A tyrosine stands out from a helix of the target, an Fe-S metabolism associated domain-containing protein from Pseudomonadota, with small nonpolar residues beside it and charged ones farther out. A 75-residue minibinder meets this surface with two helices. Every structure and every effect on binding described here comes from computation rather than experiment.

Target sequence: MKPLPFSFERIKETFDFLQDWDARYHFITELGMKLPPLPTTDRSDRYRVPECMSTVYIRALRGSDGRYTFRGDSDTSTIKGVVAILLAMFDGRSAAEIEAFDADAAFEQLGLFEHLSPTRHVGVYAMVQRVKRQVQAVESTTAT

Starting binder: MIKGIMNRVERAFDRAAEAGKGKSKRIRKRARRRLKRKAKRIVKIRAKGPSEEDIDEKAVNKIFAEMDEIIKGKQ

Each mutant is built on, and compared with, the best design so far, called the parent sequence. Residues belong to the binder unless marked as the target's.

The first mutant combines K40→G and A47→G in helix 2. K40 forms a salt bridge with target D104 and rests on that tyrosine, target Y125, while A47 grazes target E51 and R133. The pair is predicted to be unfavorable for binding. No reliable pose emerges. Glycine removes side-chain contacts and can loosen a helix, but neither mutation can be blamed alone.

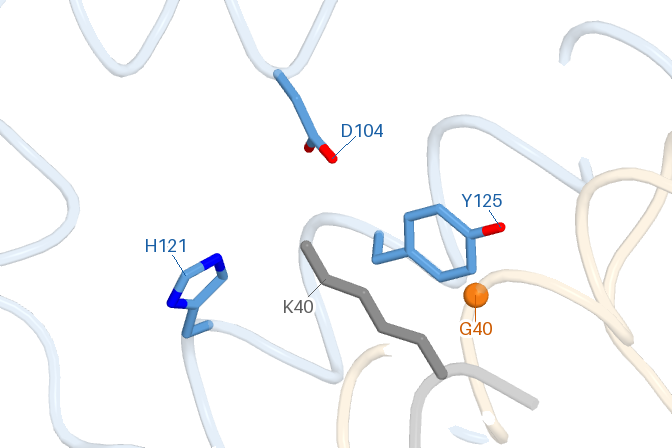
K40→G laid onto the parent's pose near target D104, H121 and Y125, with the old side chain gray, the new one orange and target residues blue. In every panel, a dashed line is a polar contact in that particular model; the text goes by what most predictions agree on, which may be fewer bonds.

R46→M replaces an arginine that lies against target E51 and close to target R130. After this mutation, the binder is predicted to hold the target far more tightly than the parent sequence does. Methionine only brushes those two residues, and I2 gains contact with target E51. Relief of repulsion between the arginines is the likely benefit. M46 is carried forward.

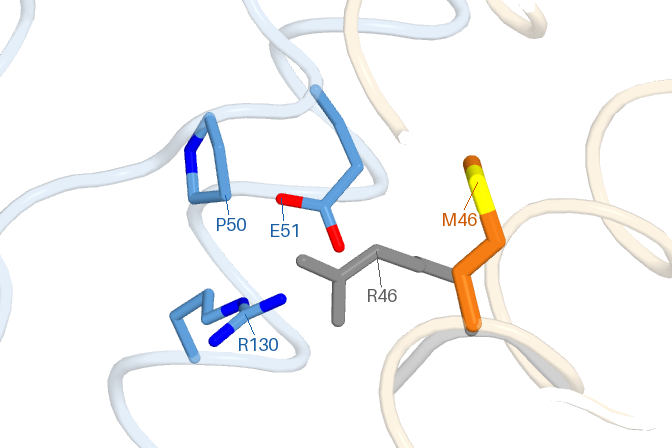
R46→M beside target P50, E51 and R130.

A47→V enlarges a residue whose backbone now hydrogen-bonds to target R133. Relative to the parent sequence, it seems to favor complex formation in the model. Valine keeps that bond and settles against target Q129, R130 and R133, probably using the nonpolar stretches of their long side chains. V47 is kept.

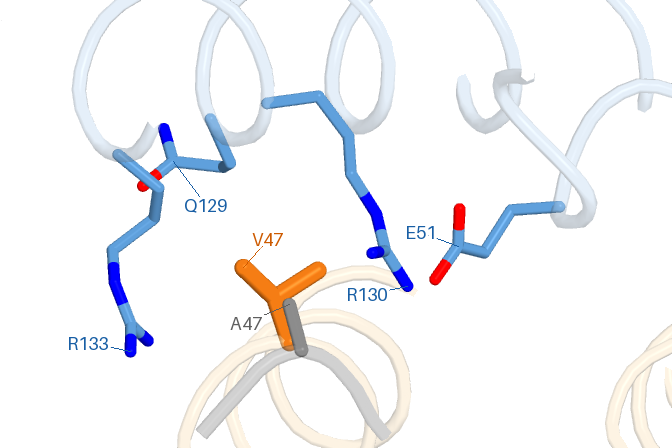
A47→V among target E51, Q129, R130 and R133.

V43→M alters a helix 2 residue seated on target Y125 and A126. The computed outcome is a greatly destabilized complex. The mutant cannot be placed with confidence, which suggests that the space is too shallow for a longer side chain. V43 stays.

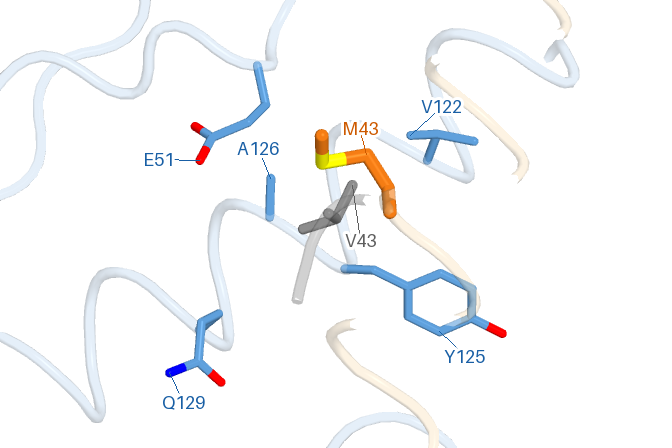
V43→M with target E51, V122, Y125, A126 and Q129.

V43→Y and K44→M together change two neighbors that both touch target Y125. In this mutant, predicted binding is sharply diminished. There is no dependable pose to inspect. Crowding at position 43 is plausible, although the two effects cannot be separated.

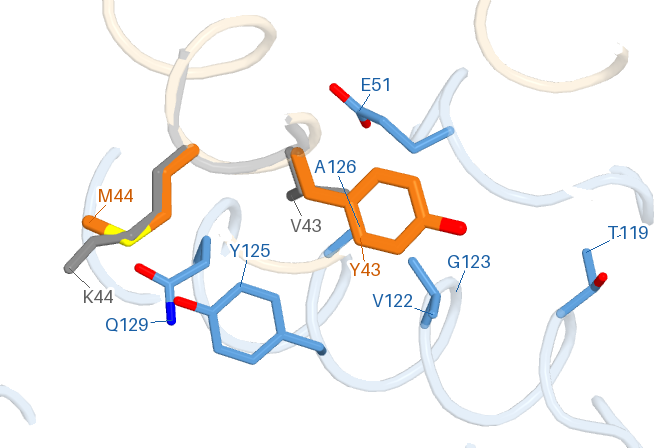
V43→Y and K44→M laid onto the parent's pose around target V122, Y125, A126 and Q129.

R32→A shortens a helix 2 residue lying on target P118, and comes with V43→L over target Y125 and A126. The combination is predicted to be highly unfavorable for binding. Its placement is again uncertain. Even leucine may be too large here, though the loss of the arginine could contribute.

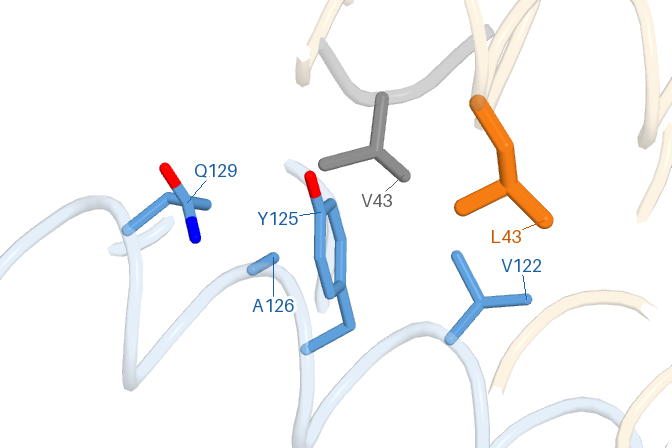
V43→L facing target V122, Y125, A126 and Q129.

V43→F, on its own, puts an aromatic ring where valine meets target Y125 and A126. Afterward, the binder is expected to hold on far more loosely than the parent sequence does. No trustworthy pose results. All four replacements are bigger than valine, so size probably matters more than added hydrophobic surface.

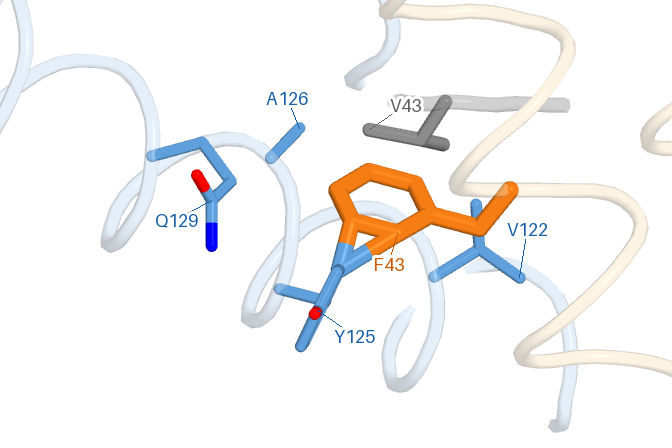
V43→F near target V122, Y125, A126 and Q129.

F13→D, in helix 1, exchanges a ring that covers target P118 and V122 for a short acid. Relative to the parent sequence, it seems to strongly disfavor the modelled complex. Aspartate still touches target P118 and hydrogen-bonds to target T119, but no longer reaches target V122, and K40 lets go of target H121. A polar bond apparently cannot make up for lost nonpolar cover.

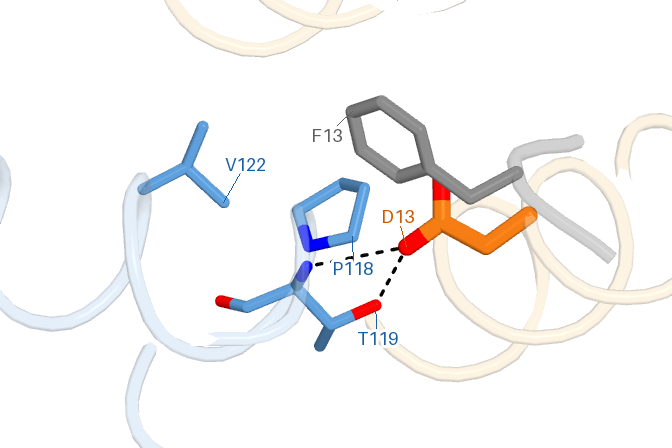
F13→D beside target P118, T119 and V122.

I2→L reshapes a helix 1 side chain that leans on the target's loop residues P50 and E51. The predicted outcome is a less stable complex. Of those two contacts, leucine retains only target P50, and K3 loses a hydrogen bond to the backbone of target C52. Isoleucine's branching may fit this loop better.

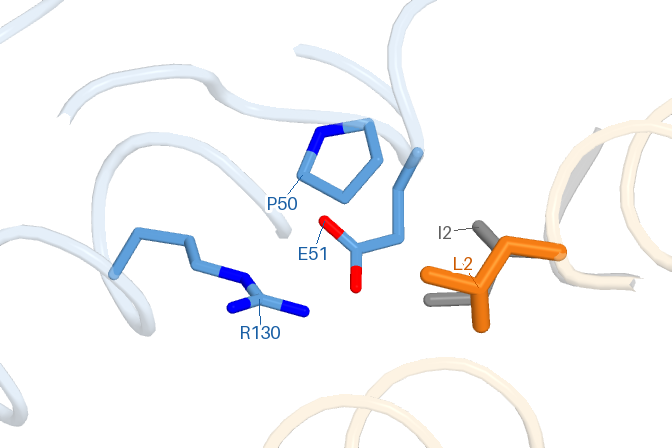
I2→L with target P50, E51 and R130.

M46→Y introduces a ring where methionine skims target E51 and R130. This mutant's computed binding is diminished. Tyrosine makes only glancing contacts, while K40 parts from target H121 and K44 from target Y125. Its bulk may shift helix 2 for little return.

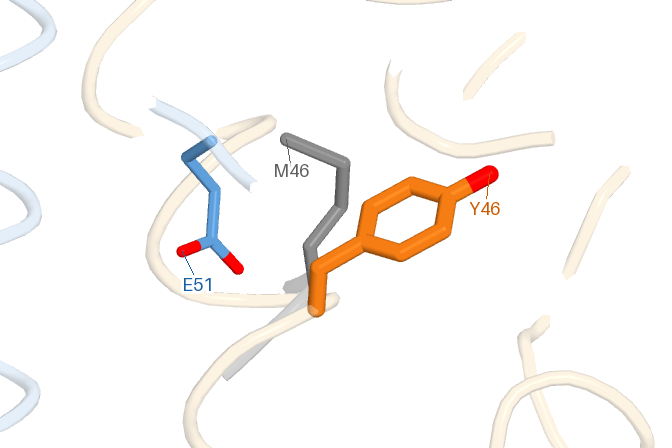
M46→Y next to target E51.

K40→L replaces a lysine that pairs with target D104, hydrogen-bonds to target H121 and lies along target Y125. The mutation is predicted to be very unfavorable for binding. Leucine touches target V122 and Y125 but can form neither polar link, so lysine's charged tip appears to matter.

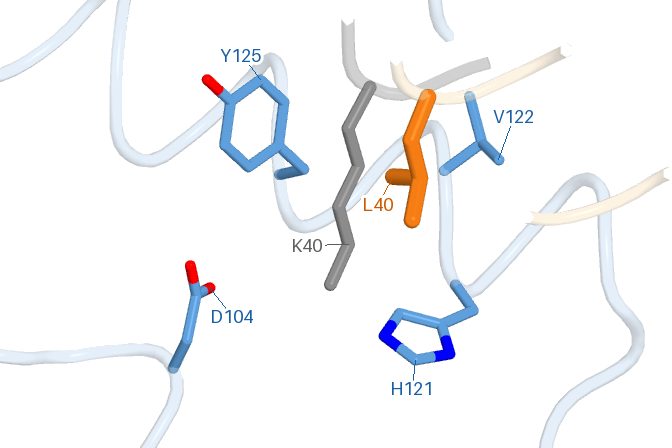
K40→L among target D104, H121, V122 and Y125.

K44→V changes the other lysine resting on target Y125. With it, the modelled binder holds on about as tightly as the parent sequence does. Valine meets the same ring, suggesting that this contact needs no charge. The parent sequence retains K44.

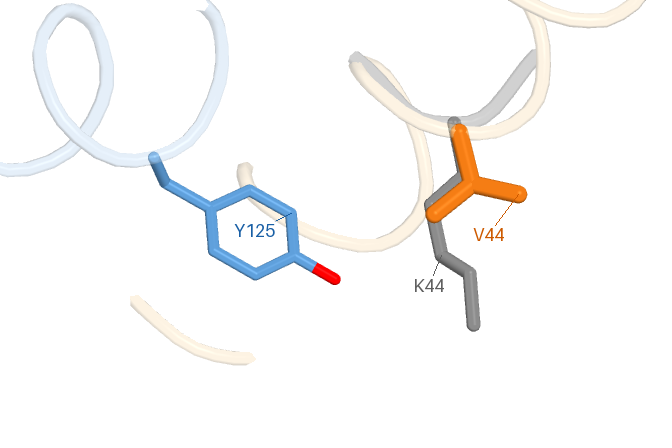
K44→V against target Y125.

K36→I and G49→A come together. K36, in helix 2, touches target P118 and hydrogen-bonds to target H121, while G49, in a loop, just reaches target R133. Relative to the parent sequence, the pair seems to favor complex formation in the prediction. Isoleucine contacts target P118 and H121 without the hydrogen bond. The backbones of A49 and the binder's P50 now bond to target R133, and R32 bonds to the backbone of target L116. Either mutation could supply the gain, and both are carried forward.

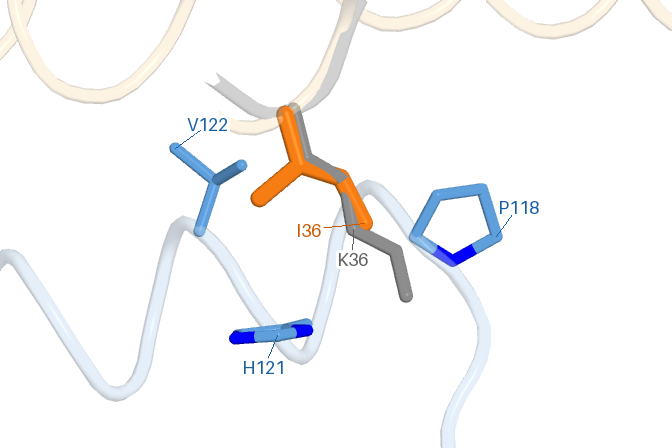
K36→I near target P118, H121 and V122.

I36→H puts a polar ring in place of the isoleucine on target P118 and H121. The computed outcome is a destabilized complex. Histidine hydrogen-bonds to target H121, but K40 loses its own bond to that residue. A nonpolar side chain may simply suit this spot beside the proline better, and I36 stays.

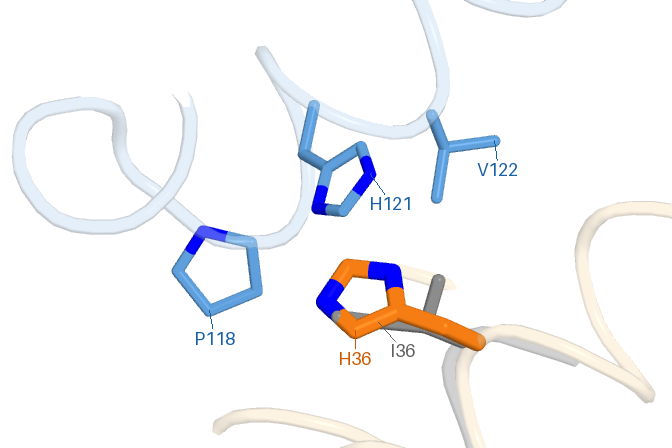
I36→H with target P118, H121 and V122.

M46→K adds a charge where methionine lightly touches target E51, R130 and R133. In this mutant, predicted binding is diminished. Lysine gains a salt bridge to target E51 but sits near target R130, as arginine did, and I2 loses contact with the target's loop. These costs probably outweigh the new ion pair.

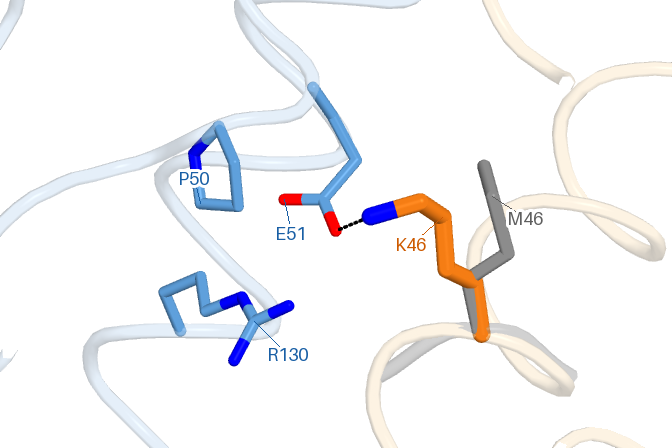
M46→K beside target P50, E51 and R130.

R32→E reverses the charge of a residue that rests on target P118 and bonds to the backbone of target L116. The mutation is predicted to be neutral for binding. Glutamate keeps the proline contact and drops the hydrogen bond, which therefore seems to add little. R32 remains.

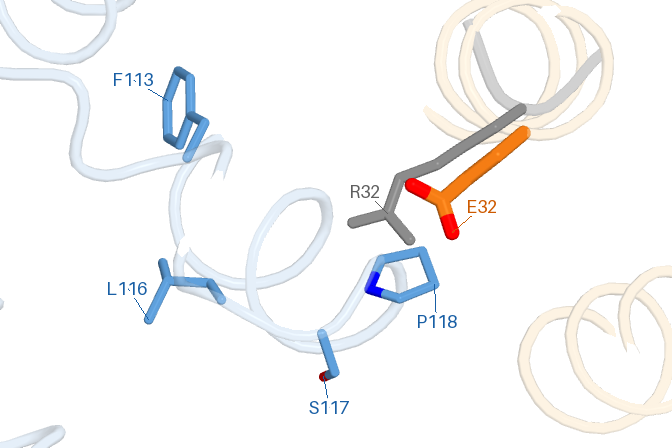
R32→E near target F113, L116, S117 and P118.

R32→E is then paired with M46→Q, changing both the arginine at target L116 and P118 and the methionine near target E51, R130 and R133. After these mutations, the binder is expected to hold on about as tightly as the parent sequence does. E32 again touches target P118, and glutamine hydrogen-bonds to target E51 without bringing a charge toward target R130. Position 46 apparently accepts a flexible, uncharged side chain, polar or not. Neither mutation is adopted.

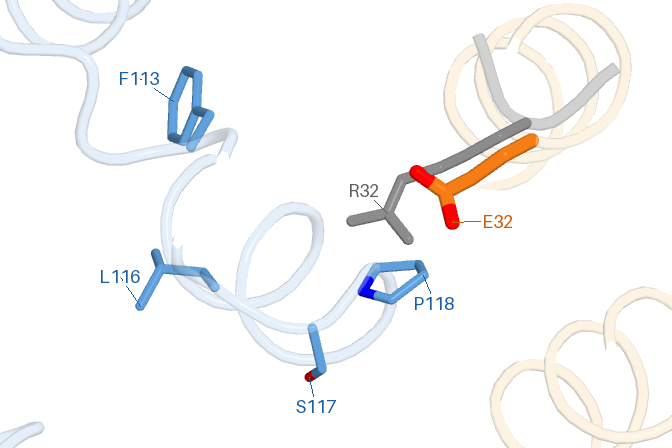
R32→E in the double mutant, with target F113, L116, S117 and P118.

The best design overall carries K36→I, R46→M, A47→V and G49→A. It is predicted to bind far better than the start, and its interface is modelled with confidence.

Final binder: MIKGIMNRVERAFDRAAEAGKGKSKRIRKRARRRLIRKAKRIVKIMVKAPSEEDIDEKAVNKIFAEMDEIIKGKQ

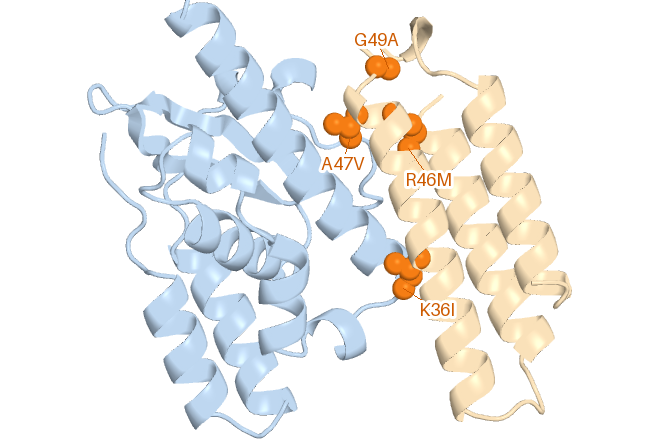
The whole final complex, with the target pale blue, the binder pale orange and side chains that differ from the start as orange spheres.

The predictions favor a binder whose helix 2 places a compact valine at position 43 on target Y125 and A126, a lysine at 40 reaching target D104 and H121, and a valine at 47 against target Q129, R130 and R133. Around target P118 they favor nonpolar cover from F13 and I36. At the edges, I2 fits the target's P50 and E51, and the binder's loop backbone at 49 and 50 engages target R133. Position 46 does best uncharged and flexible, as methionine or glutamine, while positions 32 and 44 tolerate glutamate and valine, respectively. The changes to avoid are a larger side chain at 43, a positive charge or bulky ring at 46, an acid at 13, histidine at 36, leucine at 2 and loss of the lysine at 40.